Mutations in a minibinder against a DtxR-type helix-turn-helix protein

The site on this HTH DtxR-type domain-containing protein, from the Cyanobacteriota/Melainabacteria group, posed a problem of mixed chemistry. Its helices presented basic, acidic, amide and hydrophobic side chains close together, so a binder had to cover nonpolar surface while accommodating charges of both signs.

Target sequence: MTNKPTSQQENYLEVISLLEKKHGHAHIKEIAKQRGIRMPSVSEALSKLKDLKFVTYEPYGTVTLTRRGRTIANKVLQRHLVLAEFLHRILGVSKKIAEDDACKIEHLINAETFTKLVTFVDSYKK

Starting sequence of the 81-residue binder: SRRFARAARTARRRLRRIRRLMADDGDPDEIRRFLYYLRDLFDDAFDDDDALEDADDDDYDELLDLYFEYLDLYEEVRERD

Co-folded model of the target and the binder:
Amino acid sequence: MTNKPTSQQENYLEVISLLEKKHGHAHIKEIAKQRGIRMPSVSEALSKLKDLKFVTYEPYGTVTLTRRGRTIANKVLQRHLVLAEFLHRILGVSKKIAEDDACKIEHLINAETFTKLVTFVDSYKK
Amino acid sequence: SRRFARAARTARRRLRRIRRLMADDGDPDEIRRFLYYLRDLFDDAFDDDDALEDADDDDYDELLDLYFEYLDLYEEVRERD
Repeated sequence: MTNKPTSQQENYLEVISLLEKKHGHAHIKEIAKQRGIRMPSVSEALSKLKDLKFVTYEPYGTVTLTRRGRTIANKVLQRHLVLAEFLHRILGVSKKIAEDDACKIEHLINAETFTKLVTFVDSYKK
Repeated sequence: SRRFARAARTARRRLRRIRRLMADDGDPDEIRRFLYYLRDLFDDAFDDDDALEDADDDDYDELLDLYFEYLDLYEEVRERD
């Protein structure tokens, strides 16, 4: 079994990381609320992430990213930030649409394309 | 472990510098260059699963706190665009 998460799994890891940033912890109820889905579906997804060793369960319904899960979440978060900046600051897409499109693209973009995008964004001058 | 402590020290210094530049209405391009340096620093720090597994808990927690601060600062800079 490979350790390559699906786009949906990447999104869960990203959400958990952001909840940890906001509250210091991520509860299953909060994950379900954030994703707009039922708790049994969240529990099923988290069980798969636990089997892949990306998360651990903690007392009182808390979920924690492992250091391996943190690596994945960080890569997804960085893709989001660069994509949203490119779309908004450089292409002039409105902030809301840039955020929405970044969320869609961040799970699909190939590493070569993203690396070249980072280089372009880093050196962009008007 | 020395690698993570050095990364944390560098990240703290760069974050303080960005905040000062933002408070003084500093050059946005200079602010972005410091943010991009921090992006690369955190990418490098979090890229190695084995090094992360071996990191001391205090070093890991400190670096993670600085990373969360960086994410907030990045968003604040984008709000100025």

All structures and binding changes described here were computed, and none was observed experimentally. The binder met the site mainly through helices 2 and 4. Each candidate was built on, and compared with, the best design up to that point, called the working design.

When the binder took on R39E, its predicted engagement with the target was severely impaired. Arg39, in binder helix 2, had packed against target Gln78 and formed a salt bridge with target Asp122. The candidate yielded no reliable bound structure, plausibly because the mutation replaced an attraction with repulsion between carboxylates.

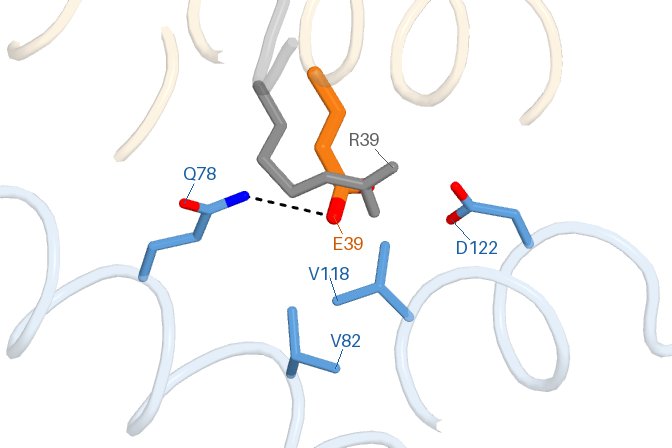
R39E near target Gln78 and Asp122, with the old side chain gray, the new one orange and target residues blue. In every panel, a dashed line is a polar contact in that particular model; the text follows the consensus of the predictions, so the two can differ.

For R78K, in helix 4, the computed verdict was neutral. Lysine reproduced the salt bridge from binder Arg78 to target Glu99, so the two basic residues appeared interchangeable. The mutation was not retained.

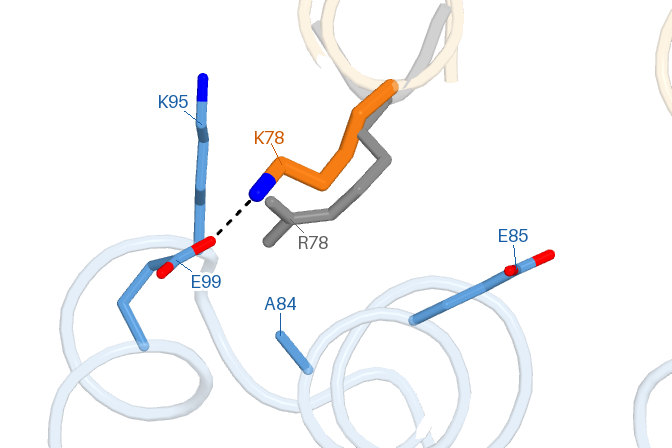
R78K with target Ala84, Glu85, Lys95 and Glu99.

Grafting F46Q onto the working design loosened its modelled grip. Phe46, in binder helix 2, had rested against target Arg70 and Asn74 and made a backbone hydrogen bond to target Thr71, whereas glutamine only grazed target Thr71 and Lys75. Binder Asp47 and Leu52 also lost their contacts with target Lys75 and Arg67, respectively, and gains elsewhere apparently did not compensate.

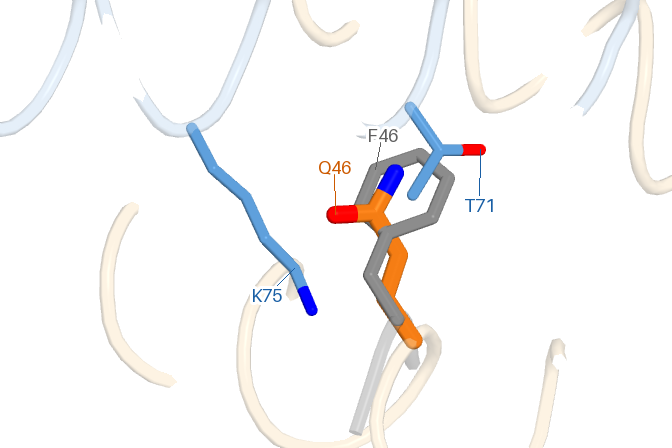
F46Q with target Thr71 and Lys75, the old binder superimposed on the new pose.

Compared with the working design, the candidate carrying F42Y showed essentially no change in predicted affinity. Both rings, on binder helix 2, lay at the margin of target Asn74 and Gln78, and the added hydroxyl found no partner on the target. Phenylalanine was kept.

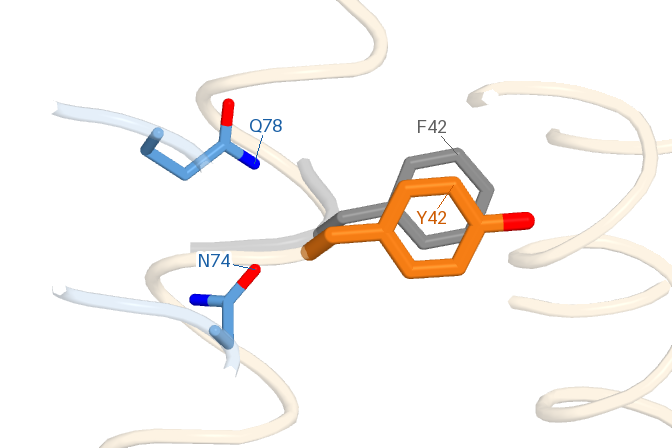
F42Y with target Asn74 and Gln78.

With R78L, engagement was predicted to be enhanced. Binder position 78 gave up its salt bridge to target Glu99 and packed against target Glu85, while binder Tyr70 and Leu71 gained packing on target Gln78 and Leu77, respectively. Despite some lost contacts elsewhere, a closer fit along helix 4 seemed worth more than the ion pair. This candidate became the working design.

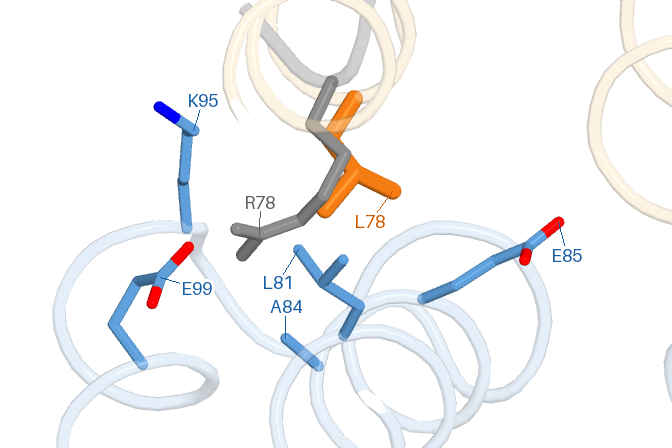
R78L with target Leu81, Ala84, Glu85, Lys95 and Glu99.

Turning to Y67F, the modelled verdict was favorable. Tyr67, in binder helix 4, had packed on target Asn74 and hydrogen-bonded to its backbone. Phenylalanine lost that bond but lay against both Asn74 and Gln78 of the target, suggesting that the ring mattered more than a hydroxyl, which is costly to remove from water. Y67F was carried forward.

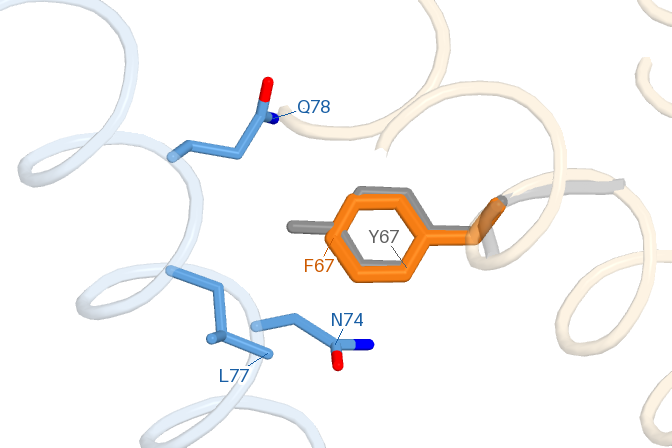
Y67F with target Asn74, Leu77 and Gln78.

Introducing Y36F, D47L, D57E and L64W together greatly weakened the predicted grip. In helix 2, binder Phe36 lacked the tyrosine's hydrogen bonds to target Glu85 and Arg89, and binder Leu47 could not form the salt bridge to target Lys75. In helix 4, binder Glu57 lost the salt bridge to target Arg67, while binder Trp64 packed on target Arg70 as leucine had. The lost polar contacts offered a likely explanation, but no mutation was isolated.

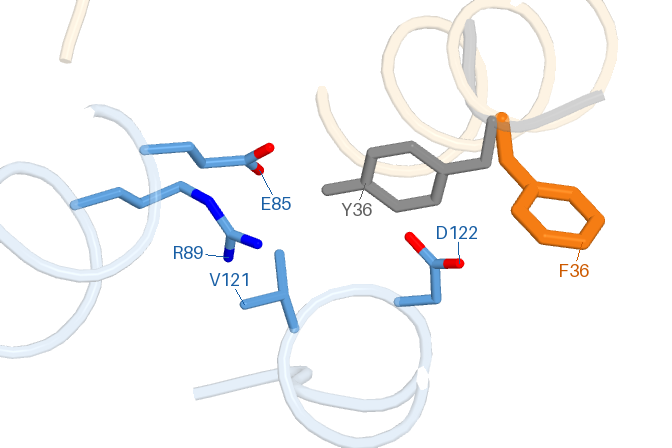
Y36F with target Glu85, Arg89, Val121 and Asp122.

Relative to the working design, the candidate with R39Y, D43N, F67S and F68W showed a large loss of computed affinity. Binder Tyr39 reached target Phe114 and Val118 but forfeited the salt bridge to target Asp122, and binder Asn43 lost the aspartate's hydrogen bond to target Gln78. Binder Ser67 traded ring packing for a hydrogen bond to target Asn74, while binder Trp68 spread from target Lys21 onto Ser17, Leu18 and Leu77. The added hydrophobic contact evidently did not offset the combined losses.

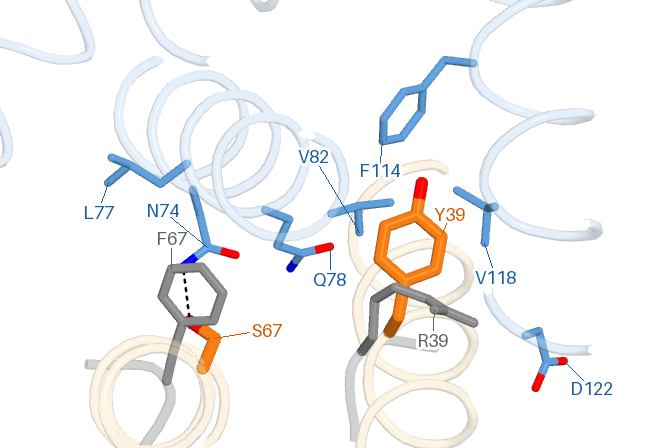
R39Y and F67S with target Asn74, Leu77, Gln78, Val82, Phe114, Val118 and Asp122.

Once the binder took on F67I, its expected engagement was impaired. Isoleucine scarcely reached target Asn74 and no longer packed on target Gln78, and helix 2 lost contacts as well. A branched aliphatic side chain seemed a poor substitute for a flat ring against these amides.

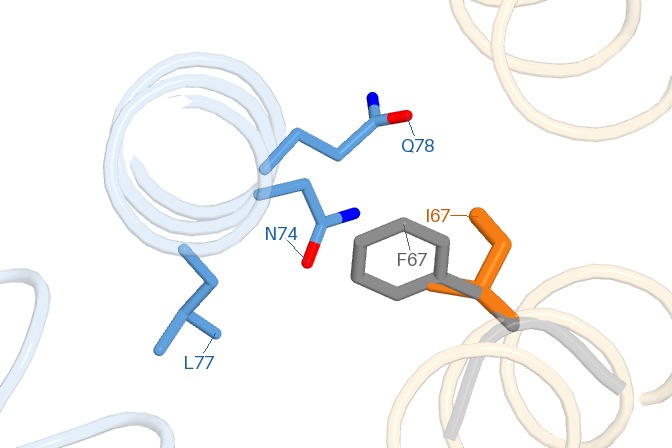
F67I with target Asn74, Leu77 and Gln78.

For E75Q, the predicted verdict was neutral. Glu75, in binder helix 4, had packed on target Leu81 close to the like charge of target Glu99. Glutamine kept the packing and hydrogen-bonded to Glu99, but this apparent improvement brought no clear benefit, and the working design stood.

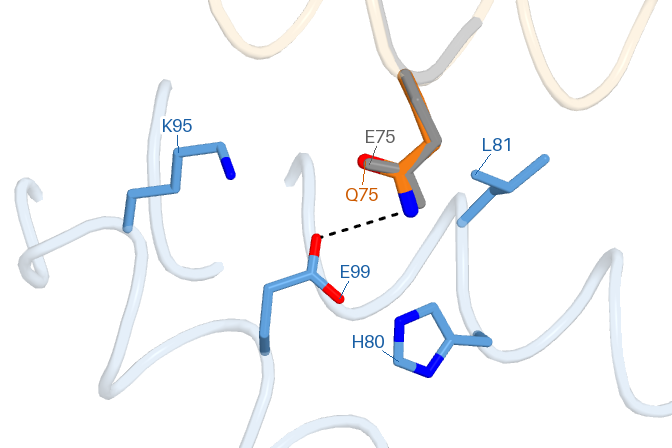
E75Q with target His80, Leu81, Lys95 and Glu99.

Placing F46E on the working design left its modelled grip about the same. Binder Phe46 by then offered only its backbone hydrogen bond to target Thr71, whereas glutamate packed on and hydrogen-bonded to both Thr71 and Asn74 of the target. Binder Asp47, however, lost packing on target Lys75. The nearby basic target residues may have suited glutamate better than the earlier glutamine, although the backgrounds differed. The candidate was not adopted.

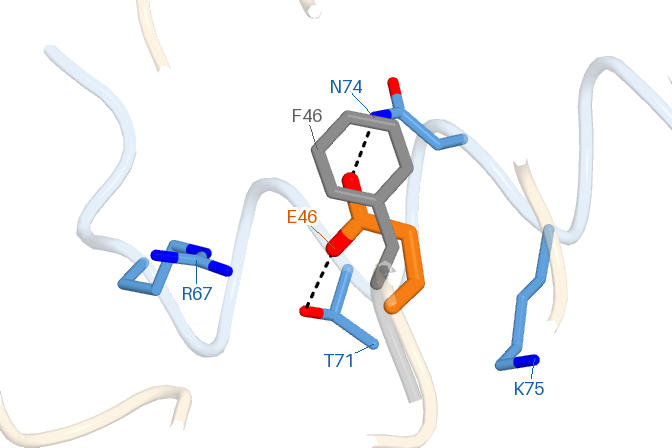
F46E with target Arg67, Thr71, Asn74 and Lys75.

Against the working design, the candidate combining F46E, D56T, F68Y and E75Q showed a gain in predicted affinity. Binder Glu46 again hydrogen-bonded to target Thr71 and Asn74, and binder Gln75 now bonded to target Lys95. Binder Thr56, in a loop, remained peripheral to target Arg67, and binder Tyr68 packed on target Lys21 as phenylalanine had. Elsewhere, binder Asp43 gained a salt bridge to target Lys75, and binder Leu52 regained packing on target Arg67. F46E and E75Q had each been neutral alone, and the gain could not be assigned to any one mutation. All four entered the working design.

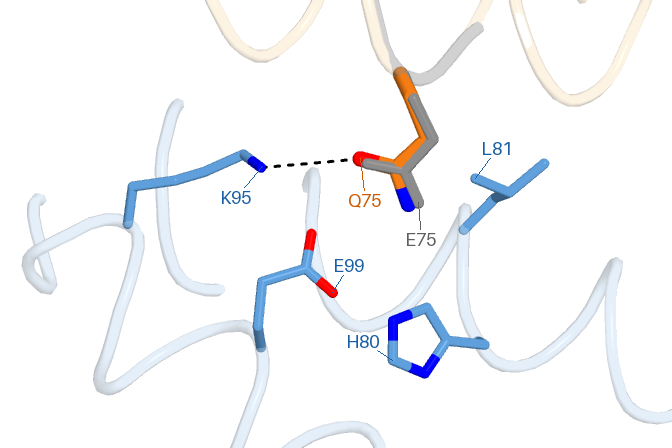
E75Q in the combined candidate, with target His80, Leu81, Lys95 and Glu99.

With R39S, engagement was predicted to be strongly impaired. Binder Ser39 hydrogen-bonded to target Gln78 but lost the packing there and the salt bridge to target Asp122. The pose shifted, and binder Asp43 and Glu46 lost their hydrogen bonds. Since serine introduced no repulsion, the result suggested that arginine's own reach and charge held helix 2 in place.

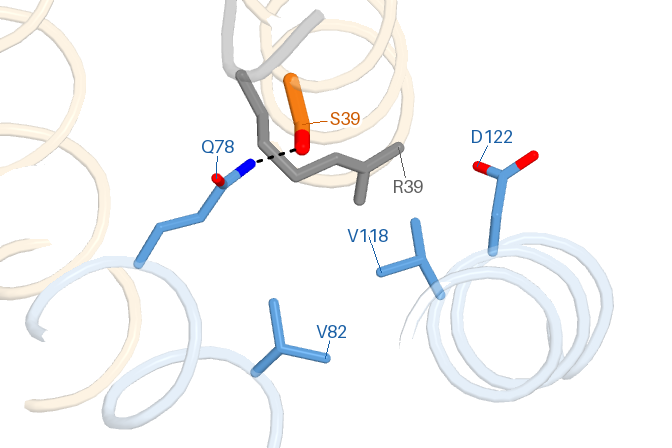
R39S with target Gln78, Val82, Val118 and Asp122.

For R32S, Y36K, L52I and Y70L together, the computed verdict was highly unfavorable. Binder Arg32 had packed on target Arg89, and binder Tyr36 had hydrogen-bonded to target Glu85 and Arg89. Binder Leu52, in helix 3, had contacted target Arg67, and binder Tyr70 had bonded to target Gln78. No dependable complex emerged, so neither the new contacts nor the individual effects could be assessed.

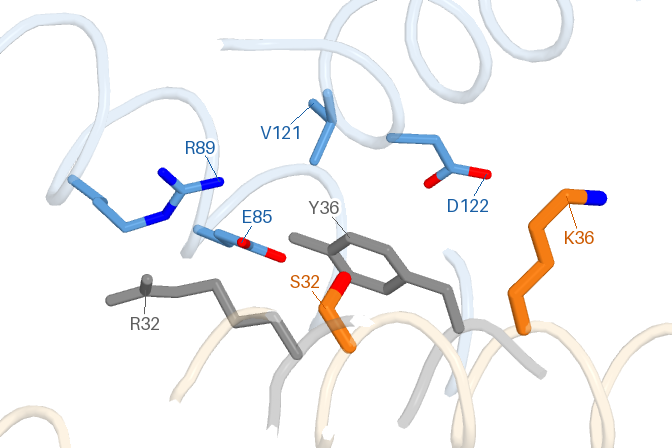
Y36K and R32S with target Glu85, Arg89, Val121 and Asp122, the candidate superimposed on the earlier pose.

Grafting R39I, L52S, Y68H and D72E onto the working design sharply loosened its predicted grip. Binder Ile39 packed on target Lys75 and Gln78 without the bridge to Asp122, and binder Ser52 kept only the backbone bond to target Arg67. Binder His68 still lay against target Lys21, but binder Glu72 lost the salt bridge to it. The pose shifted, separating binder Tyr36 from target Glu85. The outcome matched the other replacements of binder Arg39, although the accompanying mutations may have contributed.

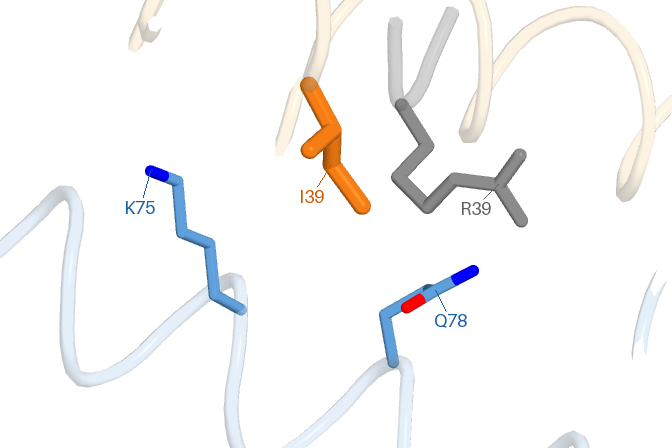
R39I with target Lys75 and Gln78, the old binder superimposed on the new pose.

In comparison to the working design, the candidate carrying F67L showed a large loss of predicted affinity. Binder Phe67 had covered target Asn74 and Gln78, and with leucine no credible pose was obtained. This supported a preference for an aromatic ring, though the contacts did not explain the size of the loss.

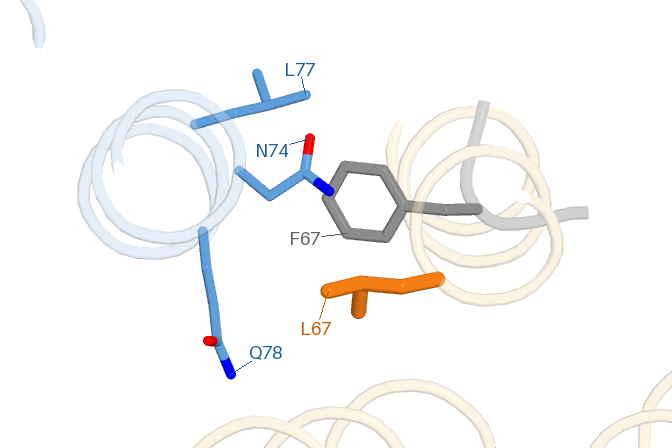
F67L with target Asn74, Leu77 and Gln78.

The best design overall carried F46E, D56T, Y67F, F68Y, E75Q and R78L. It was predicted to bind far better than the starting design, with a confidently modelled interface.

Final sequence: SRRFARAARTARRRLRRIRRLMADDGDPDEIRRFLYYLRDLFDDAEDDDDALEDATDDDYDELLDLFYEYLDLYQEVLERD

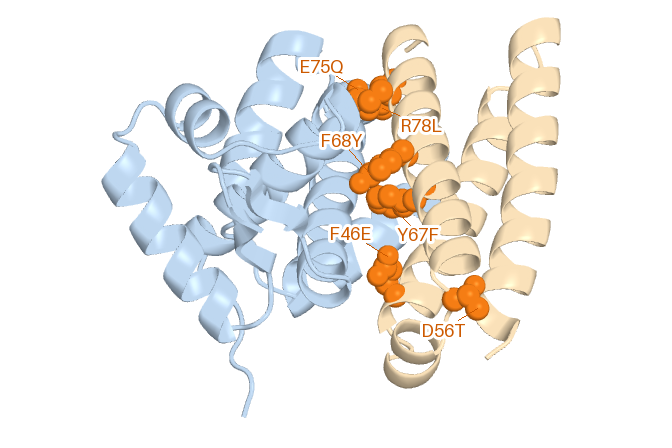
The final complex, with the target pale blue, the binder pale orange and the mutated side chains as orange spheres.

The predictions favored a binder with arginine at position 39, spanning target Gln78 and Asp122, and phenylalanine at 67, lying against target Asn74 and Gln78. At binder position 78, leucine packing on target Glu85 was preferred to a basic residue paired with target Glu99. Glutamate at 46, threonine at 56, tyrosine at 68 and glutamine at 75 were favored only as a set. Evidence from combined mutations also supported keeping binder Tyr36 against target Glu85 and Arg89, and binder aspartates 43, 47, 57 and 72 facing target Lys75, Arg67 and Lys21. The predictions argued against replacing binder Arg39, placing an aliphatic residue at 67 or glutamine at 46, and exchanging several polar contacts at once for hydrophobic bulk.